Substitutions in a nanobody against a Ferroacidibacillus acetyltransferase

The target is an acetyltransferase from Ferroacidibacillus organovorans, possibly just one domain of it. The site combines a helical face carrying both charged and nonpolar side chains with neighbouring strands, loops and the N-terminal segment.

Target sequence: MRDGDFEKIRAELQIQHPQTERDRMKLRELWEAEWGGDRMVSRGHVYRLPDLIQRIAKVEDALVGATTYRLDDNGGCELMSLNALRQGIGIGTALLHSVEDEAKKAGCRRVWLITSNDNLEAIRFYQRRGYRITAVYPGAIDQARSIKPAIPHIGDHGIEIHDEIELAKSLTEV

Starting binder, a 113-residue nanobody: EVQLVESGGGVVQPGGSLRLSCVASRILSLFYFSAWYRQTPGNQRDWLATILNGRNINYADSVKGRFTVSRDNAKNTVYLQMNSLRPEDTALYYCRDVAFDYWGQGTLVTVSS

The two are predicted to dock like this:
Amino acid sequence: MRDGDFEKIRAELQIQHPQTERDRMKLRELWEAEWGGDRMVSRGHVYRLPDLIQRIAKVEDALVGATTYRLDDNGGCELMSLNALRQGIGIGTALLHSVEDEAKKAGCRRVWLITSNDNLEAIRFYQRRGYRITAVYPGAIDQARSIKPAIPHIGDHGIEIHDEIELAKSLTEV
Amino acid sequence: EVQLVESGGGVVQPGGSLRLSCVASRILSLFYFSAWYRQTPGNQRDWLATILNGRNINYADSVKGRFTVSRDNAKNTVYLQMNSLRPEDTALYYCRDVAFDYWGQGTLVTVSS
């Protein structure tokens, strides 16, 4: 995409809840592509798209990103997925800030997420935005395969996928 | 406007292989979320495979183990490698940019002895 096309996308970017059937269909396509079906497994629990709060990034009628999250019972907001379908123009950051703002409005004290040990891009992305590693769960993905056998054994960069890594950002002043 | 162009279709015998290409014309491809479909006359397009960010790749059961999707960002191209082809794989094959709903014009694959 030319630089001018990127500037148009940035200028017209809208972050909102899904509002049309087309929005919901596109978000379902993205969810199923990300998880290999309708189920996401994290920490031994199964999540489906309707279980989660959803926000999308749109340019006109095109879905260019999406995020899903839930409010937990411990004063936190768990970010379940975040996808930017155009890189380098701030879609991921805009989606993340939208979740952080909604979490603040809901009274959450932190936003947290789980990613796999191979997902170095996510680990870099979140750390650059004020997230810190708060836990590591060795072998958690190995256990998740008992629920969802299709989870790949080899992931990004040729790294074997075994572990879950928790990252979190405080929403309250220190 | 982005145009997608498929190529690489042709006639092959059962058990043969073909590699389809999908390239975006004039504009750097946004193949962060793309898919392959096929269509026989009188039927709807059947989903075959999806690739998200080059990282998450999913296949329909009918092609799993025989078809492979890959991406070359430097060439602005998404590929479908088709192995162990069968007569029922005969169809018009399409690529799709899922985010923008752009479709190619299709490339014909015929598998017959």

Numbering runs sequentially along each chain, with no antibody scheme. All structures and binding changes here are computed predictions, not experimental observations. Each round applies one or two substitutions to the incumbent, meaning the best binder so far.

Round 1 is Phe100→Leu in CDR3, which in silico should leave affinity about where it is. The phenylalanine rests against target Ala62, Val64 and Arg86, whereas leucine reaches only Arg86, and binder Ala99 loses its backbone hydrogen bond to target Lys26. A smaller hydrophobe seems adequate despite those losses, but the starting design remains the incumbent.

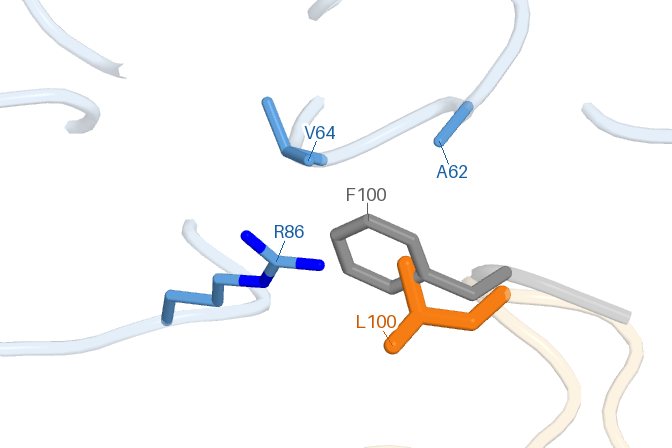
Phe100→Leu beside target Ala62, Val64 and Arg86, with the old side chain gray, the new one orange and target residues blue. Throughout, dashed lines are the polar contacts of just the one model drawn; a bond that most other predictions lack is treated as absent in the text.

Round 2 is Leu52→Tyr in CDR2, and this variant is predicted to bind less tightly than the incumbent. Leucine lies against Leu30, Ala33 and Glu34 on the target helix. The tyrosine variant cannot be placed reliably, so poor accommodation of the larger ring is only a guess. Leu52 stays.

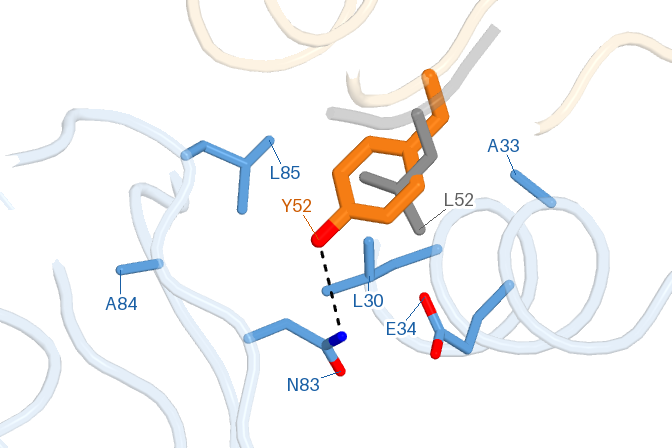
Leu52→Tyr with target Leu30, Ala33, Glu34 and Asn83 to Leu85.

Round 3 is Asp101→Phe in CDR3, after which the binder is expected to bind far less tightly. The aspartate forms salt bridges with target Arg22 and Lys26. There is no trustworthy structure for the variant, but a phenyl ring cannot pair with either positive charge, which plausibly explains the drop. Asp101 is retained.

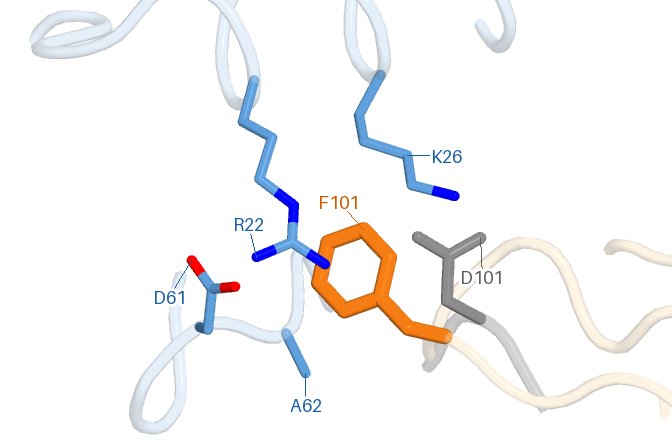
Asp101→Phe near target Arg22, Lys26, Asp61 and Ala62.

Round 4 is Leu52→Trp, which per the model probably lowers affinity a great deal. Again the variant's placement is uncertain. With tyrosine unfavorable and the still larger tryptophan more so, I infer that the surface around target Leu30, Ala33 and Glu34 suits a compact aliphatic side chain. The incumbent stands.

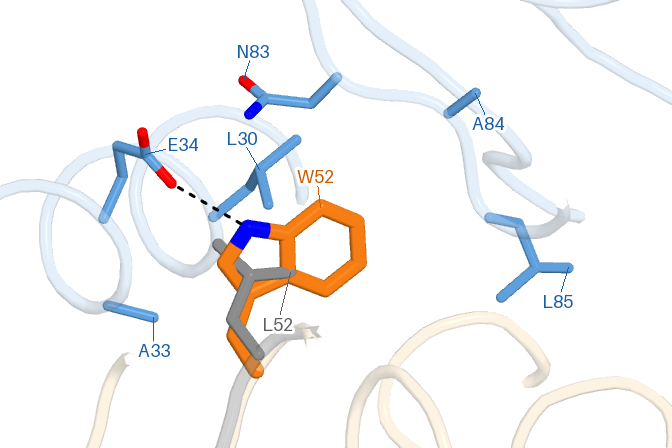
Leu52→Trp with target Leu30, Ala33, Glu34 and Asn83 to Leu85.

Round 5 pairs Leu30→Ile with Phe33→Val in CDR1, and in silico this should lower affinity sharply. Binder Leu30 only grazes target Arg86, while Phe33 sits against target Glu29, Leu30, Ala33 and Leu85. That makes the missing ring the natural suspect, but the variant has no dependable pose and this round cannot separate the substitutions. Neither is kept.

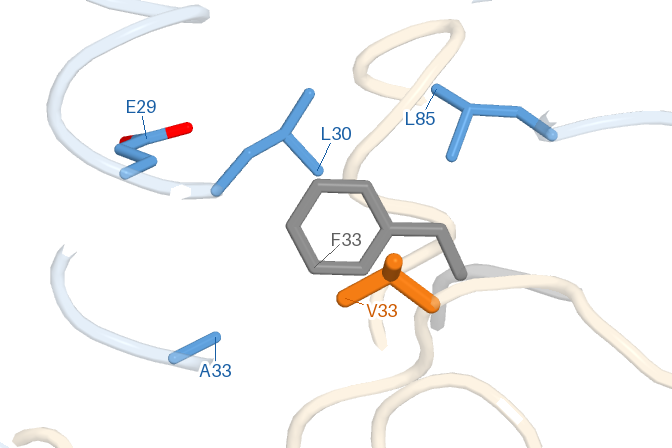
Phe33→Val among target Glu29, Leu30, Ala33 and Leu85.

Round 6 is Arg55→Gly in CDR2, giving a variant predicted to bind much less tightly than the incumbent. The arginine forms salt bridges with target Asp118 and Asp156 and leans on Asn119. How the variant docks is unresolved, but glycine has neither the reach nor the charge to serve this acidic patch. Arg55 stays.

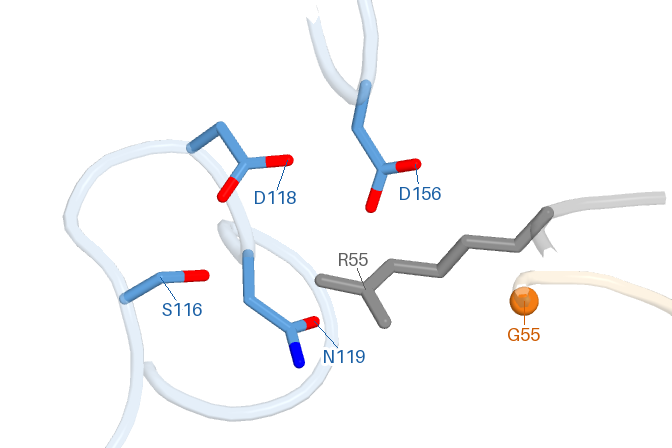
Arg55→Gly, with the variant laid onto the earlier design's pose, near target Ser116, Asp118, Asn119 and Asp156.

Round 7 is Ser29→Phe in CDR1, following which the binder is expected to bind more tightly. Serine has no consistent contact with the target. Phe29 packs against target Arg86 and makes a backbone hydrogen bond to it. Aromatic rings often sit well against arginine, so the gain may come from putting an idle position to use. This becomes the incumbent.

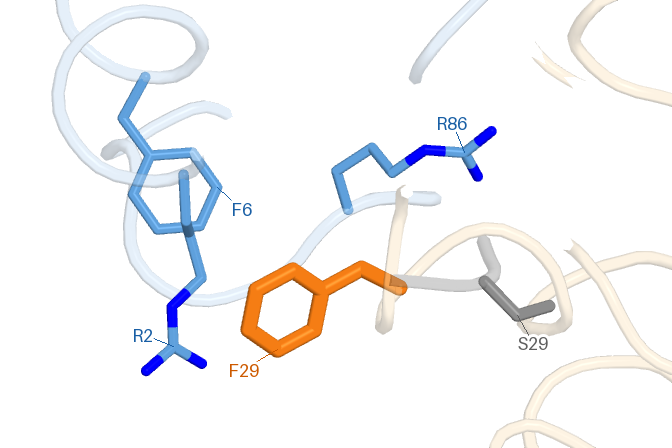
Ser29→Phe, with the old binder laid onto the new pose, near target Arg2, Phe6 and Arg86.

Round 8 is Ala99→Asn in CDR3, and per the model it probably cuts affinity heavily. Both residues touch target Leu85, but the variant lacks this position's backbone hydrogen bond to target Lys26, and binder Phe33 comes off Leu85. A polar amide may be a poor neighbour for that leucine and disturb the surrounding packing. Ala99 is retained.

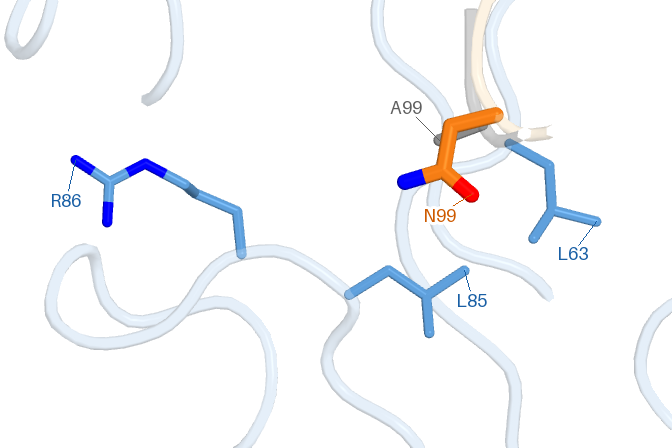
Ala99→Asn beside target Leu63, Leu85 and Arg86.

Round 9 applies Leu52→Tyr to the Phe29 incumbent, where in silico it should lower affinity. This time the pose is interpretable: tyrosine keeps the helix contacts, reaches target Leu85 and hydrogen bonds to target Asn83. Meanwhile binder Tyr32 leaves target Arg86 and binder Arg55 leaves target Asn119. The ring apparently gains contacts at the expense of other positions, and it is not kept.

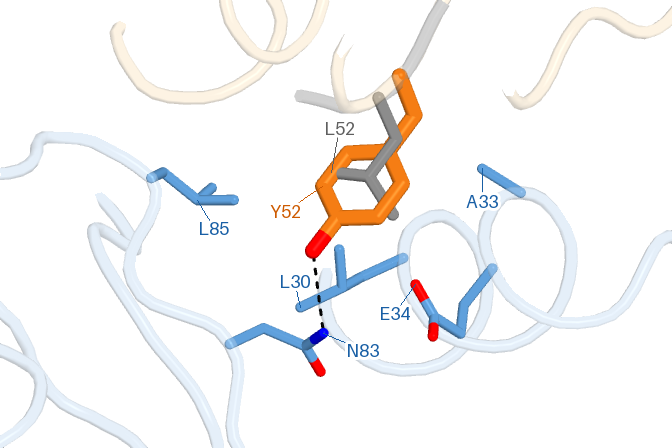
Leu52→Tyr among target Leu30, Ala33, Glu34, Asn83 and Leu85.

Round 10 is Val98→Asp in CDR3, a variant modelled as binding less tightly than the incumbent. The backbone hydrogen bond to target Lys26 survives, but packing against target Glu29 does not. The salt bridge from binder Arg96 to Glu29 and the hydrogen bond from binder Ala99 to Lys26 also go, although Arg55 gains one to target Ser116. Repulsion between the new carboxylate and Glu29 is a reasonable explanation. Val98 stays.

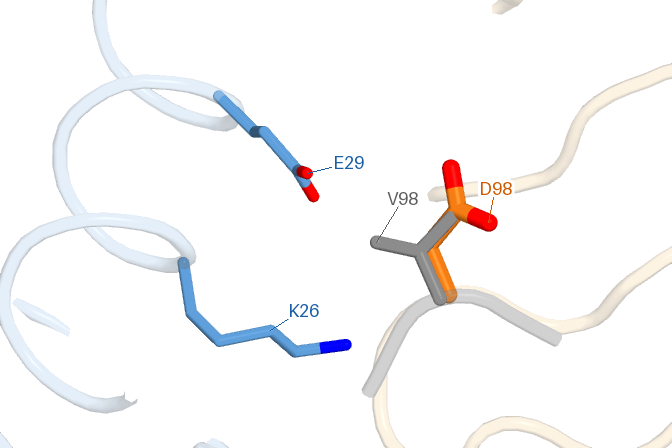
Val98→Asp next to target Lys26 and Glu29.

Round 11 is Tyr32→Asp in CDR1, after which the binder is predicted to bind more tightly. Tyrosine lies across target Leu85, Arg86 and Gln87, while aspartate merely brushes Leu85 and Gln87, and binder Ala99 loses its contact with Leu85. The contacts don't explain the gain. A negative charge near Arg86 might help, though no salt bridge appears. Asp32 joins Phe29 in the incumbent.

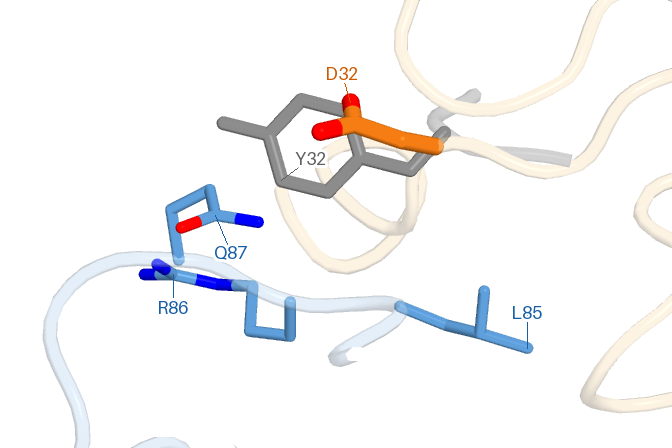
Tyr32→Asp alongside target Leu85, Arg86 and Gln87.

Round 12 is Ala99→Val, which per the model probably leaves affinity about unchanged. Valine trades the backbone hydrogen bond to target Lys26 for packing against target Leu85. Binder Phe29 picks up target Ile9, while binder Leu30 and Phe100 lose target Arg86 and Val64, respectively. Since valine and asparagine both give up that hydrogen bond, asparagine's polarity or shape looks the likelier problem in round 8. The incumbent keeps alanine.

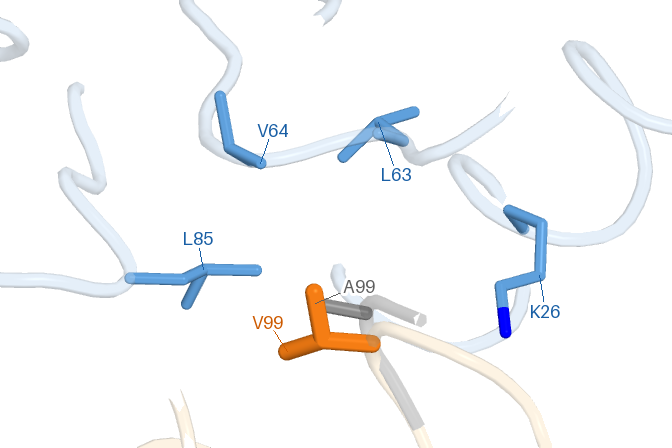
Ala99→Val with target Lys26, Leu63, Val64 and Leu85.

Round 13 combines Leu30→Gly in CDR1 with Gly54→Arg in CDR2, which in silico should raise affinity. Binder position 30 goes from packing against target Arg86 to skimming Leu85 and Arg86, and position 54, previously without a stable contact, just reaches target Asp156 and His157.

Elsewhere, binder Asp32 now packs against and hydrogen bonds to target Gln87, and Arg55 hydrogen bonds to target Ser116, while binder Ile27 loses target Met1 and Ala99 loses its bond to target Lys26. Extra loop freedom or added positive charge near the acidic patch could be responsible, but neither substitution is tested alone. Both are carried forward.

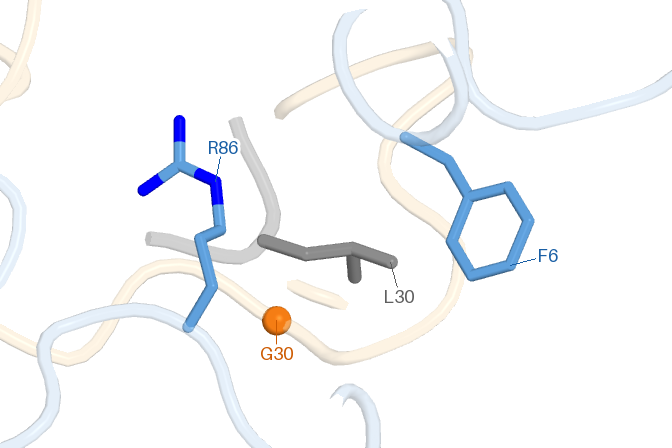
Leu30→Gly near target Phe6 and Arg86.

Round 14 is Phe33→Val by itself, and the variant is predicted to bind far less tightly than the incumbent. Valine holds on to target Leu85 but no longer reaches Glu29, Leu30 or Ala33 on the helix, and binder Leu52 also loses target Leu30. New helix contacts from binder Tyr37 and Thr50 evidently don't compensate. The ring seems to be what spans the helix and Leu85, which supports the suspicion from round 5. Phe33 stays.

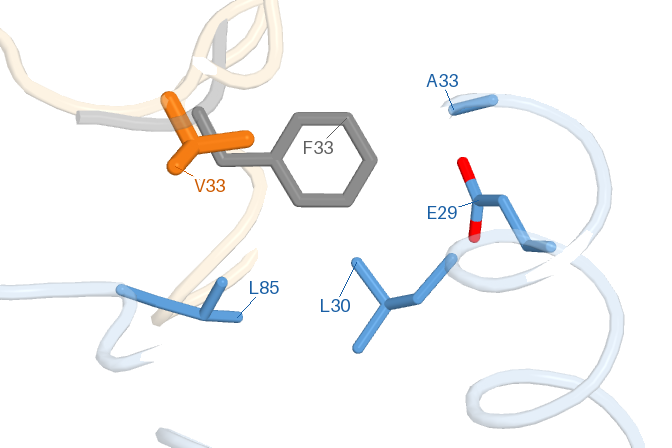
Phe33→Val with target Glu29, Leu30, Ala33 and Leu85.

Round 15 pairs Asn53→Tyr in CDR2 with Phe100→Tyr, following which the binder is expected to bind less tightly. Asn53 makes only glancing contacts, whereas Tyr53 hydrogen bonds to target Asn83 and rests on Leu85. Phe100 by now nestles among target Asp5, Ile9, Ala62, Val64 and Arg86, of which Tyr100 keeps only Ala62.

Binder Arg26 gains a salt bridge to target Asp5, among other shifts, but the hydrogen bonds to target Gln87 and Ser116 disappear. A hydroxyl at position 100 may fit badly in partly nonpolar surroundings, though either substitution could be to blame. Neither is kept.

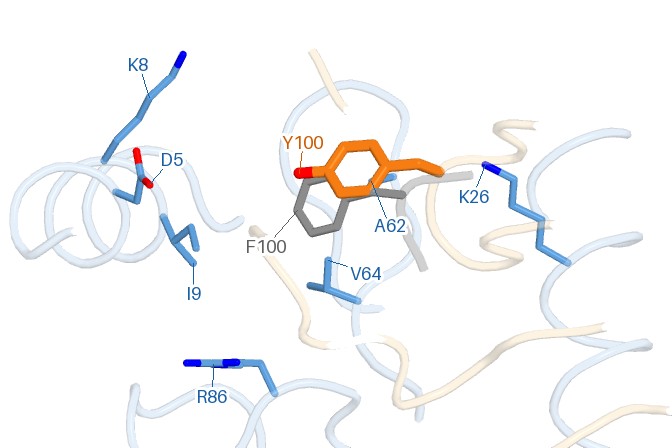
Phe100→Tyr among target Asp5, Ile9, Ala62, Val64 and Arg86.

Round 16 combines Arg55→Pro with Tyr102→His in CDR3, and per the model this probably lowers affinity. Proline touches target Gly155 and Asp156 but gives up arginine's salt bridges and its hydrogen bond to target Ser116. Binder position 102 goes from faint contact with target Asp5 and Arg86 to nothing steady. Losing the charge would agree with round 6, but the binder also shifts on the target and the two effects aren't separable. The incumbent stands.

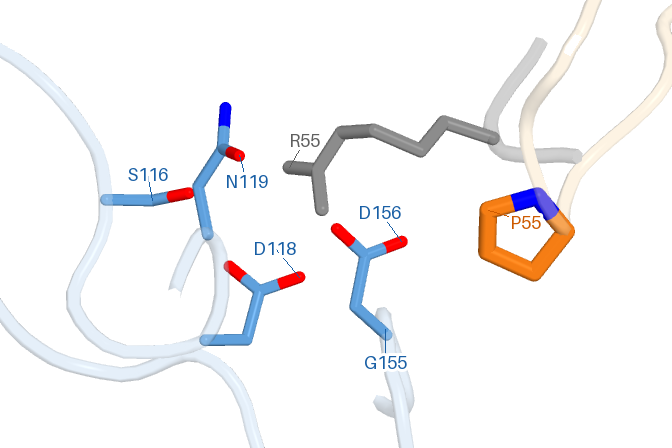
Arg55→Pro near target Ser116, Asp118, Asn119, Gly155 and Asp156.

Round 17 is Phe100→Glu, which in silico should lower affinity greatly. Of the ring's contacts, only target Ala62 remains. A carboxylate is a poor match for target Ile9 and Val64 and may be repelled by target Asp5. Given that leucine is tolerated in the starting design, hydrophobicity probably matters more here than aromaticity. Phe100 stays.

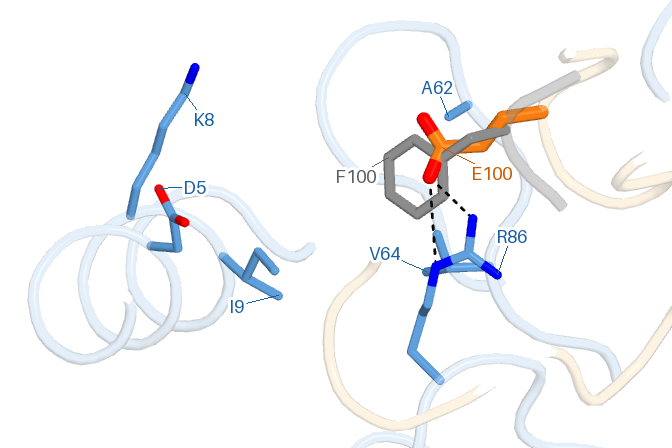
Phe100→Glu with target Asp5, Lys8, Ile9, Ala62, Val64 and Arg86.

The best design overall comes from round 13 and carries Ser29→Phe, Leu30→Gly, Tyr32→Asp and Gly54→Arg. It is predicted to bind far better than the start, and its interface is modelled with confidence.

Final sequence: EVQLVESGGGVVQPGGSLRLSCVASRILFGFDFSAWYRQTPGNQRDWLATILNRRNINYADSVKGRFTVSRDNAKNTVYLQMNSLRPEDTALYYCRDVAFDYWGQGTLVTVSS

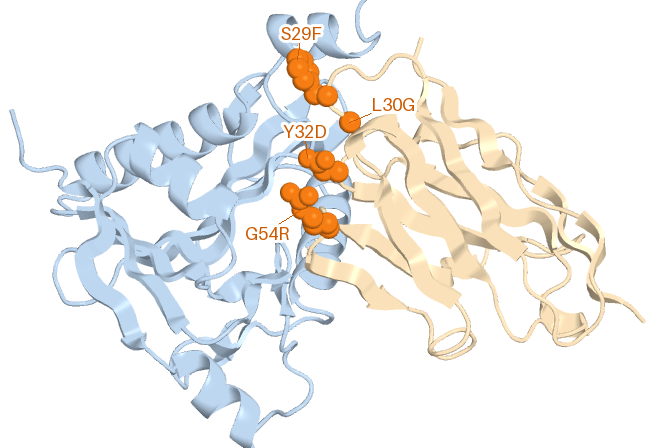
The whole final complex, with the target pale blue, the binder pale orange and side chains that differ from the start as orange spheres.

So what does this target want? The predictions favor a hydrophobic centre flanked by matched charges. On the binder, that means the ring of Phe33 spanning the target helix and Leu85, a compact aliphatic Leu52 on the same helix, and a sizeable hydrophobe at 100 facing target Ile9, Ala62 and Val64. Positive Arg55 serves target Asp118 and Asp156, while negative Asp101 serves target Arg22 and Lys26.

Near the target's Leu85 to Gln87 loop, the predictions favor binder Phe29 and Asp32, and they favor Gly30 together with Arg54 across the interface. Direct contacts only partly explain these preferences, and Phe29 is no longer among the main contacts in the final model. Binder positions 98 and 99 do best with small nonpolar side chains. The changes to avoid, by these predictions, are bulky aromatics at 52, shrinking 33 to valine, removing the charge at 55 or 101, acids at 98 or 100, and asparagine at 99.